The target was the BRCT domain of the Pescadillo homolog from Leishmania major.

Target sequence: KVRELFRGLTFFISREVPAKHFALVINACGGRVATDYVPSNITHVVVDRPALPPGMKKHDQLEYVQPQYIFDCLNARLVLPVTGYRI

Starting antibody Fv, numbered sequentially along each chain: VH: EVQLVESGGGLVQPGGSLRLSCAASGFTFSNYWMNWVRQAPGKGLEWVGEIDARQNDDTTHYAESVKGRFTISRDDSKNSLYLQMNSLKTEDTAVYYCARDRPGFVTEPSDDLYTGPWGQGTTVTVSS VL: DIVMTQTPLSLSVTPGQPASISCKSSQSLLLFEEFSLLNWVLQKPGQSPQRLIYEASIRVSGVPDRFSGSGSGTDFTLKISRVEAEDVGVYYCMQDLEGYTFGQGTKLEIK

Predicted starting complex, target first:
């Protein structure tokens, strides 16, 4: 069940986020990790900053979340509401 | 088919330098973390270092035995991984393998994501 | 530094009989308290190493099901249910949580 936790979700990982372990967890949980910030191809953006990176235009259909969101979803075995993790 | 082919090995004196190359084919090279691993004659496997899949950040990590002397780099446009070895010591004598690690990016499903193929190796001999 | 310790270092097995190799890590290999980042690698005579098992228990595609991995955290086991002549070589456990660290290797021979 945990291997399908992120099924259908595609994450873009911002440059300041340590990528290796987050990519491993997302992939192991059935998610995808995008190579580029292309809003039509992604569902979530992982950002470890108080605000979006310079040049990153916000799109309402995307969820912009702190890295802690990934840890907590896995620990809960559930895709949690993004409230409290939003950038 | 996924292939990794190492080259650039040879005989070099202590204190010398050598640059190894690894040519990759059969997969999207830029999506994967890559590693160098070595094996001294008659000994087991020893990790040398790794390089991030994200080209612009080129994050690398090294074993303590080579830190400061070896540099890993990659050129995604040429599907190539490199190991620059400086200040070589006799204990650096080994067969050097490049190895595909797990993907940093997954844009399409595949059952071979964690295969982790290794090349055939290239031999470095550091001797007076 | 994570230290990997394998036992035994050598095995001589009659064809068709089972074999078991133990691997212990000096530190937990759990990532996010879920994924044990432990691999089993085989180097057949004259060949490059090849990965058999990842995440402690998941067989790489194409690896026969007579190979199975088990364990979590710090203690791991590779089992071969029926050893065949083609299984000869040196088996390494390897952690990939922080870089790679290999065990000393276990040489498997047919008797």
């Amino acid at each position: 069940k945990v291997r399908e936790l992120f099924r259908g979700l595609t994450f873009f990982i911002s440059r300041e986020v340590p990528a290796k372990h987050f990519a491993l967890v997302i992939n192991a949980c059935g998610g995808r990790v995008a190579t580029d910030y292309v809003p039509s191809n992604i569902t979530h953006v992982v950002v470890d900053r108080p605000a979006l990176p310079p040049g990153m235009k916000k799109h309402d259909q995307l969820e912009y979340v702190q890295p802690q969101y990934i840890f907590d979803c896995l620990n809960a075995r559930l895709v949690l509401p993004v409230t409290g993790y939003r950038i | 088919e996924v292939q990794l082919v190492e080259s650039g090995g040879g005989l070099v004196q202590p204190g010398g330098s050598l640059r190894l190359s690894c040519a990759a084919s059969g997969f999207t090279f830029s999506n994967y973390w890559m590693n160098w691993v070595r094996q001294a004659p008659g000994k087991g496997l020893e990790w040398v270092g790794e390089i991030d899949a994200r080209q612009n950040d080129d994050t690398t990590h090294y074993a303590e035995s080579v830190k400061g002397r070896f540099t890993i780099s990659r050129d995604d446009s040429k599907n190539s991984l490199y190991l620059q070895m400086n200040s070589l010591k006799t204990e650096d004598t080994a067969v050097y393998y490049c190895a595909r690690d797990r993907p940093g990016f997954v844009t399409e499903p595949s059952d071979d994501l964690y295969t982790g193929p290794w090349g055939q190796g290239t031999t470095v001999t550091v001797s007076s | 530094d994570i230290v990997m310790t394998q036992t035994p270092l050598s095995l001589s097995v009659t064809p068709g009989q089972p074999a078991s190799i133990s691997c212990k890590s000096s530190q937990s290999l759990l990532l996010f308290e879920e994924f044990s980042l432990l691999n089993w690698v085989l180097q057949k005579p004259g060949q490059s190493p090849q990965r058999l098992i990842y995440e402690a228990s998941i067989r790489v595609s194409g690896v026969p099901d007579r190979f199975s991995g088990s364990g979590s955290g710090t203690d791991f086991t590779l089992k071969i249910s029926r050893v065949e002549a083609e299984d000869v070589g040196v088996y390494y456990c390897m952690q990939d949580l922080e870089g790679y660290t290999f065990g000393q290797g276990t040489k498997l021979e047919i008797k």

All structures and effects on binding described here were computed rather than measured.

## Design 1

Four edits were made together: VH D57W, VH F105T, VL L31H and VL E55H. Originally, VH D57 grazed target R15, VH F105 lay against target V33, A34 and T35, VL L31 covered target H21, L24 and V25, and VL E55 formed a salt bridge with target R3.

Predicted binding went down sharply, and the starting design remained the current lead. No reliable bound arrangement emerged. Giving up two hydrophobic side chains and a charge pair was a plausible cause, but no single edit could be blamed.

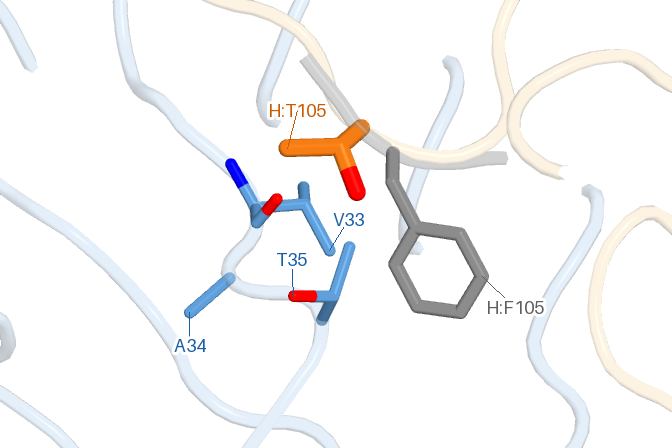
VH F105T, overlaid on the earlier pose near target V33, A34 and T35, with the old side chain gray, the new one orange and target residues blue. Each close-up shows one of several predicted models, with close polar atoms joined by dashes; the text counts only contacts that most of the models share.

## Design 2

VH W33Y was paired with VL L97Y. The tryptophan had rested against target K20, and the leucine's backbone had hydrogen-bonded to target H21.

When the pair was tried, modelled binding rose, and this design became the current lead. VH Y33 kept the packing and added a hydrogen bond to the backbone of target K20, while VL Y97 kept its bond and also packed against target H21. Elsewhere, VH R54 bonded to the backbone of target R15. Each tyrosine added an interaction, so either could have contributed.

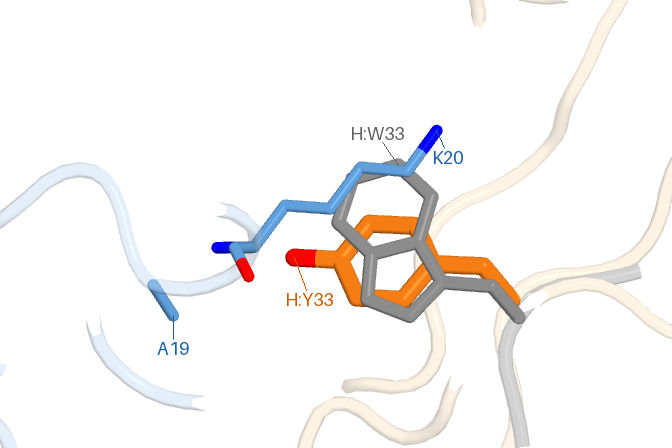
VH W33Y beside target A19 and K20.

## Design 3

VH G104V placed a branched side chain in CDR-H3, where glycine had only brushed target A23 and V33.

In its presence, predicted binding appeared greatly diminished, and the edit was dropped. The valine made no substantial contact, and nearby VH V106 lost its packing against target V33. The loop may have depended on glycine's small size or backbone freedom.

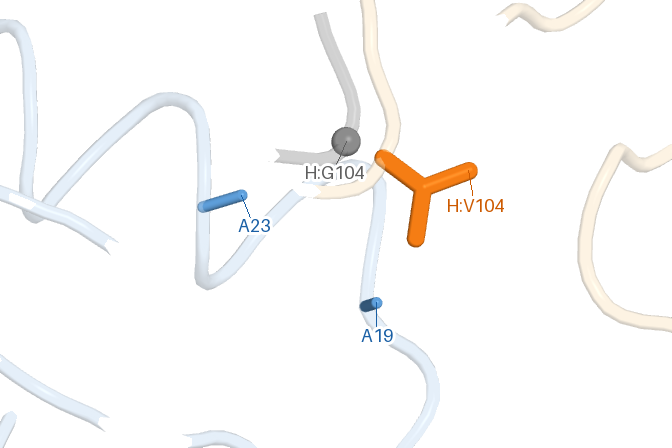
VH G104V near target A19 and A23.

## Design 4

This design combined VH R102S, F105W and S110R with VL Y97F. VH R102 had lain against target L24 and the like-charged K20, VH F105 against target T35, and VL Y97 against target H21. VH S110 had skimmed target N27.

The prediction flagged a loss of affinity, so the current lead stood. VH W105 spread over target V33 to T35, and VL F97 kept the tyrosine's contacts, but VH S102 scarcely reached target K20. VH R110 bonded to the backbone of target A28 while approaching the positive target R3. That repulsion and the lost packing may have outweighed the gains.

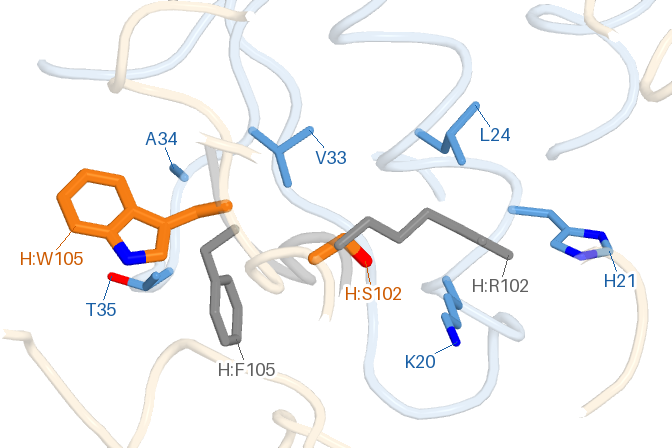
VH F105W and R102S with target K20, L24 and V33 to T35.

## Design 5

VH D101Q and VL L31T were made together. The aspartate had formed a salt bridge with target K20, and the leucine had touched target H21 and V25.

In this variant, the computed association was much weaker than in the current lead, and neither edit was kept. The binder shifted, VH Q101 held no stable contact, VL T31 merely grazed target R15, and VH Y33 let go of target K20. Removing one of that lysine's charge partners probably mattered, although the lost leucine could also have contributed.

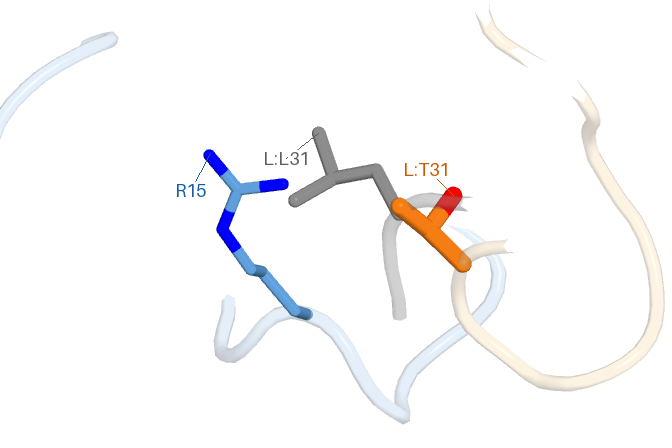
VL L31T near target R15, with the old binder overlaid on the new pose.

## Design 6

The single edit VH F105L replaced the aromatic ring that lay against target T35.

In a word, the prediction was worse, and phenylalanine stayed. Leucine made only glancing contact with target V33 and T35, and the hydrogen bonds from VH Y33 and R54 to the target backbone disappeared. Its shape seemingly fitted this spot poorly, loosening neighboring loops as well.

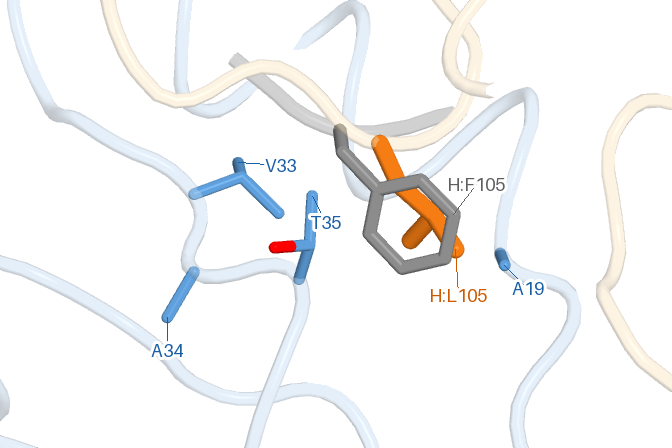
VH F105L with target A19, V33, A34 and T35.

## Design 7

VH Y33K replaced the tyrosine that packed against target K20 and bonded to its backbone.

What happened to predicted binding was a steep fall, and the edit was discarded. No dependable pose was found. Lysine would have removed the aromatic surface and set a positive charge beside target K20, a likely source of repulsion.

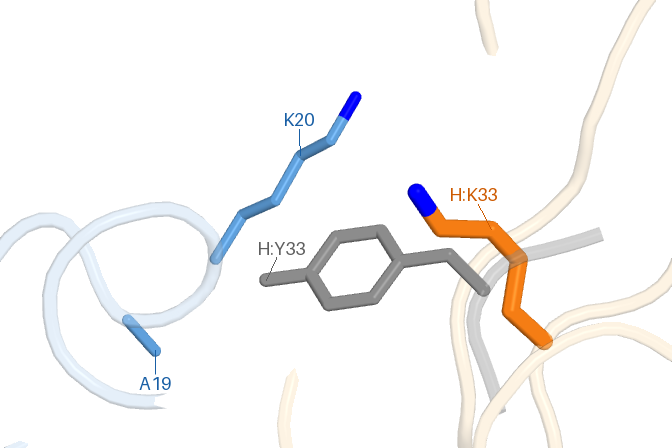
VH Y33K beside target A19 and K20.

## Design 8

VL E34Y altered a CDR-L1 glutamate that touched target L74 and formed a salt bridge with target R77.

Once this was tried, binding rose according to the model, making this design the current lead. Tyrosine packed against target V2, L74 and R77. Farther away, VH P109 gained contact with target G30, and VH S110 gained a backbone hydrogen bond to target N27. A broad ring apparently suited this partly nonpolar patch better than a charge did, perhaps because salt bridges must compete with water.

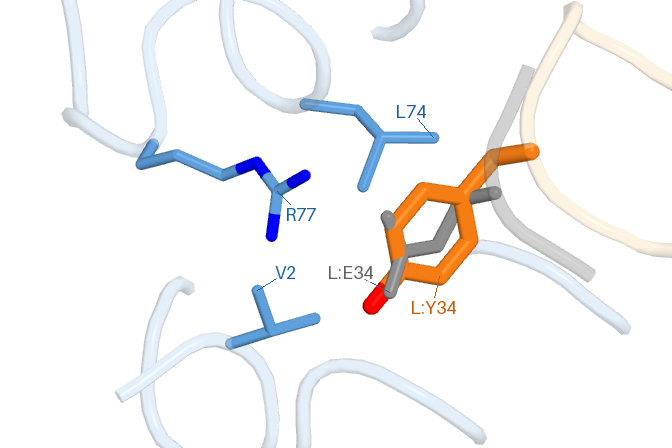
VL E34Y among target V2, L74 and R77.

## Design 9

The edits were VH R54K, F105V, V106T and P109I. VH R54 had bonded to the backbone of target I13, S14, R15 and V17, and VH F105 had touched target T35. VH V106 had packed against target N27, R32 and V33, and VH P109 against target G30 to R32.

With these edits present, computed binding appeared diminished, and none was carried forward. VH K54 and I109 made no lasting contact. VH V105 still met target T35, while VH T106 hydrogen-bonded to target N27 but packed only against R32. Lysine probably could not reproduce arginine's several hydrogen bonds, nor isoleucine the shape that proline gave the loop.

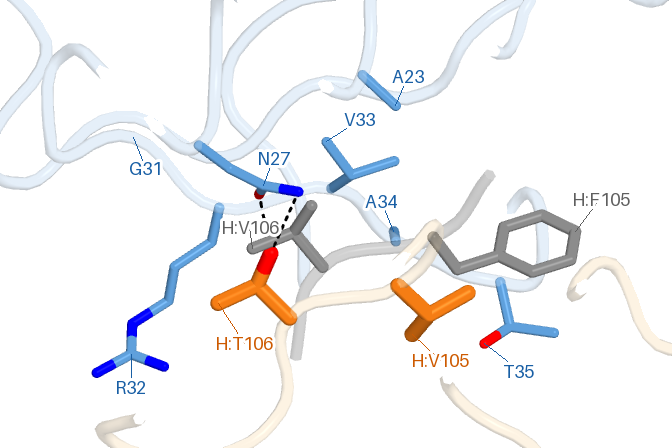
VH V106T and F105V with target N27, R32, V33 and T35.

## Design 10

VH F105V was next combined with VH N56R. The phenylalanine had rested on target T35, and the asparagine had hardly reached target R15.

The pair registered as making little difference to predicted affinity, leaving the current lead in place. VH R56 bonded to the backbone of target S14 and R15 and packed against R15 and A19, while VH V105 retained target T35. The added contacts did not explain the unchanged result.

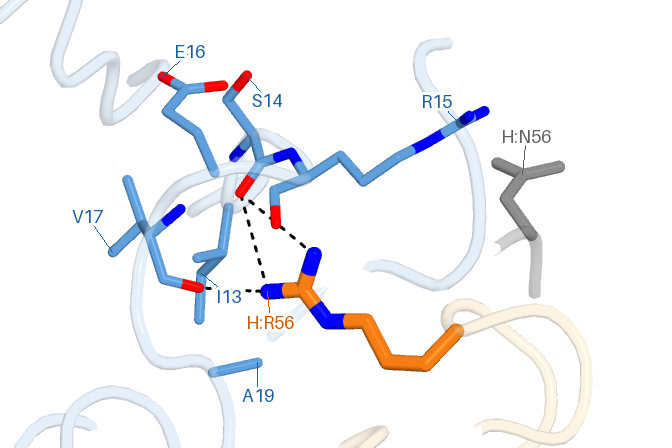
VH N56R near target S14, R15 and A19, with the old binder overlaid on the new pose.

## Design 11

CDR-H3 received VH R102Q, V106Y, P109S and S110N. The arginine had touched target K20 and L24, the valine target N27, R32 and V33, and the proline target G30 to R32. The serine's backbone had bonded to target N27.

This variant was predicted to bind about as strongly as the current lead and was not adopted. VH Q102 kept its packing and bonded to the backbone of target K20. VH Y106 kept its backbone bond but packed only against target R32, and VH S109 and N110 lost steady contact. Relief of repulsion near target K20 may have offset these losses.

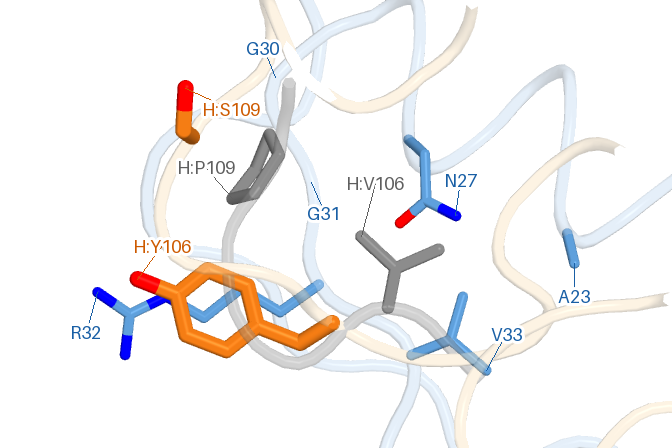
VH V106Y and P109S with target N27 and G30 to V33.

## Design 12

VH V106L lengthened the residue that packed against target N27, R32 and V33 and shared a backbone hydrogen bond with V33.

Put briefly, the prediction was far worse, and valine stayed. Leucine preserved the backbone bond but packed only against target N27, and VH P109 and S110 lost contacts with target G30 and N27, respectively. Compact, beta-branched valine favors an extended backbone and probably fitted better alongside the target strand.

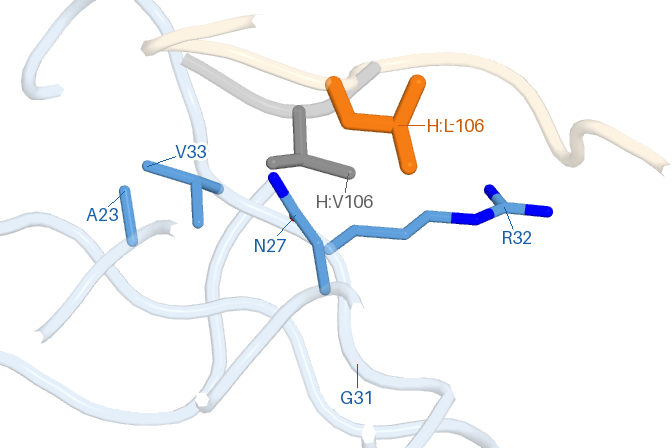
VH V106L beside target N27, R32 and V33.

## Design 13

VH N56R and F105V returned, joined by VH R102T and S110N. In the current lead, VH N56 grazed target R15, VH F105 touched target T35, VH R102 lay against target K20 and L24, and VH S110 bonded to target N27.

Predicted binding went up, and this design became the current lead. VH R56, T102 and V105 packed against target R15, K20 and T35, respectively, and VH N110 kept the backbone bond. VH D111 and L113 gained packing against target R3 and L24. Comparison with Design 10 pointed to the two added edits, at least in this combination. Removing a positive charge beside target K20 while preserving contact was a plausible benefit, though it was never isolated.

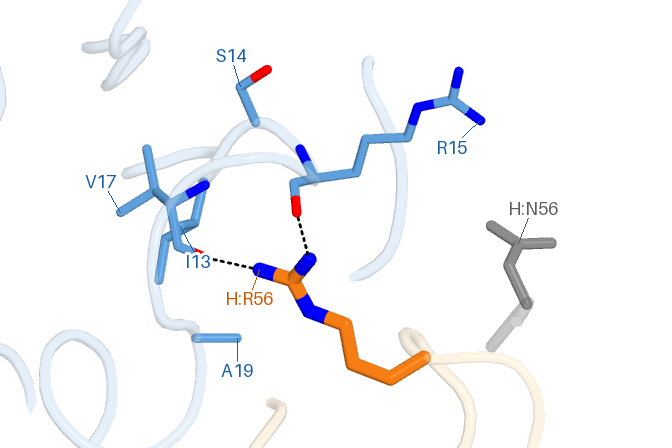
VH N56R beside target S14, R15 and A19, with the old binder superimposed on the new pose.

## Design 14

VH P103S and N110E accompanied VL L31N and F32W. VH P103 had brushed target A23 and N27, and VH N110 had bonded to target N27. VL L31 had touched target H21 and V25, while VL F32 had nestled among target F22, V25, I70, F71 and L74.

When these were tried, modelled binding dropped steeply, and all were set aside. No trustworthy pose remained to show why. A polar residue and a larger ring may have disrupted the hydrophobic patch, but the VH edits could not be excluded.

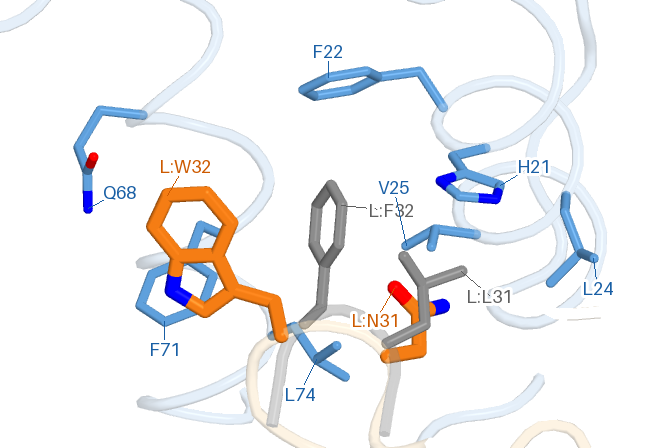
VL F32W and L31N, overlaid on the earlier pose near target H21, F22, V25, F71 and L74.

## Design 15

VH G104L was paired with VL L31M. The glycine had skimmed target A23 and V33, and the leucine had contacted target H21 and V25.

In the presence of both, predicted binding appeared reduced, and the current lead was retained. VL M31 extended its packing to target L24. VH L104 made a backbone bond to target N27 and touched target V33, but VH V106 lost its backbone bond and its packing against target R32 and V33. As in Design 3, a side chain at VH 104 seemed to unseat that valine.

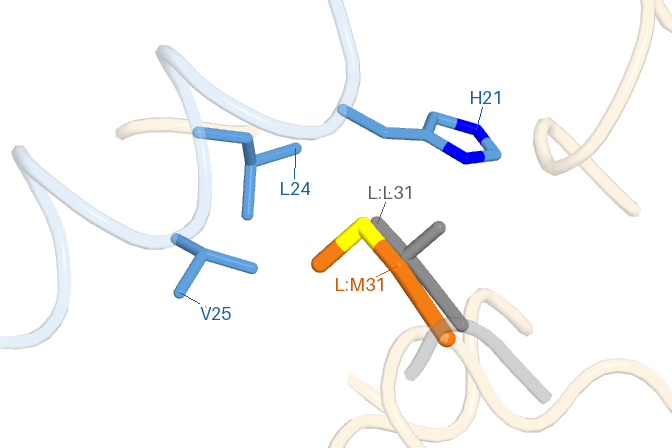
VL L31M against target H21, L24 and V25.

## Design 16

The edits were VH Y33F, Q55N, V105F and V106Y. VH Y33 had touched target K20, VH V105 target T35, and VH V106 target N27, R32 and V33. VH Q55 had made no stable contact.

The prediction flagged a large loss of affinity, and the edits were rejected. VH F33 and F105 maintained packing, and VH N55 hydrogen-bonded to target T35 and D36. VH Y106, however, kept only its backbone bond, and VH P109, N110 and D111 each lost a contact. A disturbed CDR-H3 was a likely cause, although Design 11 had carried VH V106Y without a net loss.

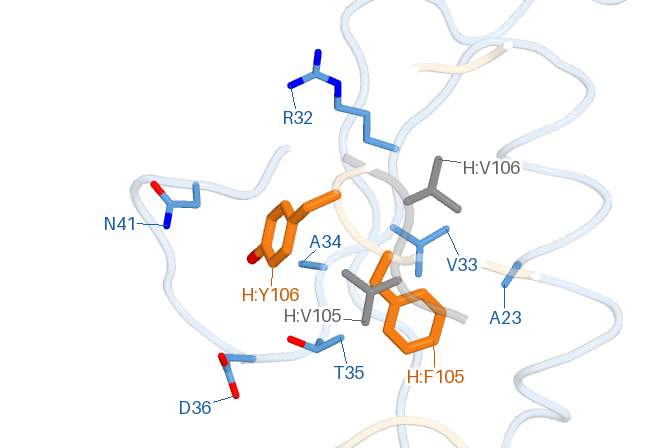
VH V106Y and V105F with target R32 to D36.

## What the predictions favored

Design 13 was the best overall, with a confidently modelled interface and far better predicted binding than the start. It carried VH W33Y, N56R, R102T, F105V and S110N, together with VL E34Y and L97Y.

Final sequence: VH: EVQLVESGGGLVQPGGSLRLSCAASGFTFSNYYMNWVRQAPGKGLEWVGEIDARQRDDTTHYAESVKGRFTISRDDSKNSLYLQMNSLKTEDTAVYYCARDTPGVVTEPNDDLYTGPWGQGTTVTVSS VL: DIVMTQTPLSLSVTPGQPASISCKSSQSLLLFEYFSLLNWVLQKPGQSPQRLIYEASIRVSGVPDRFSGSGSGTDFTLKISRVEAEDVGVYYCMQDYEGYTFGQGTKLEIK

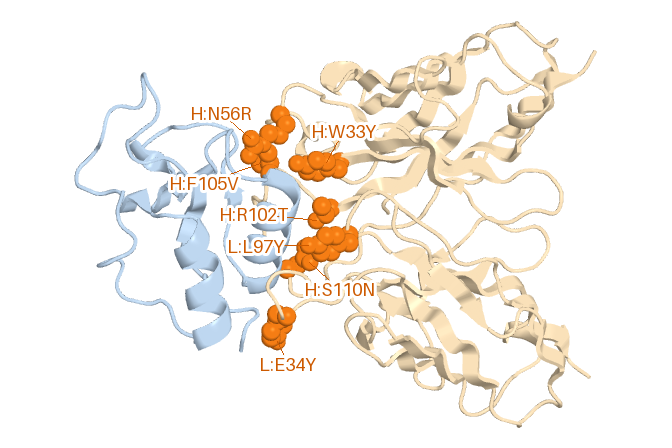
The final complex, with the target pale blue, the binder pale orange and side chains that differ from the start as orange spheres.

Around target K20, the predictions favored acidic partners at VH E50 and D101, an aromatic ring at VH 33 and, less certainly, a neutral residue at VH 102. Along target R32 and V33, they favored a closely fitted CDR-H3, with glycine at VH 104, valine at VH 106 and probably proline at VH 109. Across the target helices, they favored hydrophobic and aromatic cover from VL L31, F32, Y34, F35 and Y97, of which only Y34 was tested alone.

The edits to avoid were those that put positive charge near target K20 or perhaps R3, added bulk at VH 104, or placed leucine at VH 105 or 106. Polar replacements for VL L31 also appeared only in poorly ranked combinations. New contacts tended to improve predicted binding only when the main existing ones survived.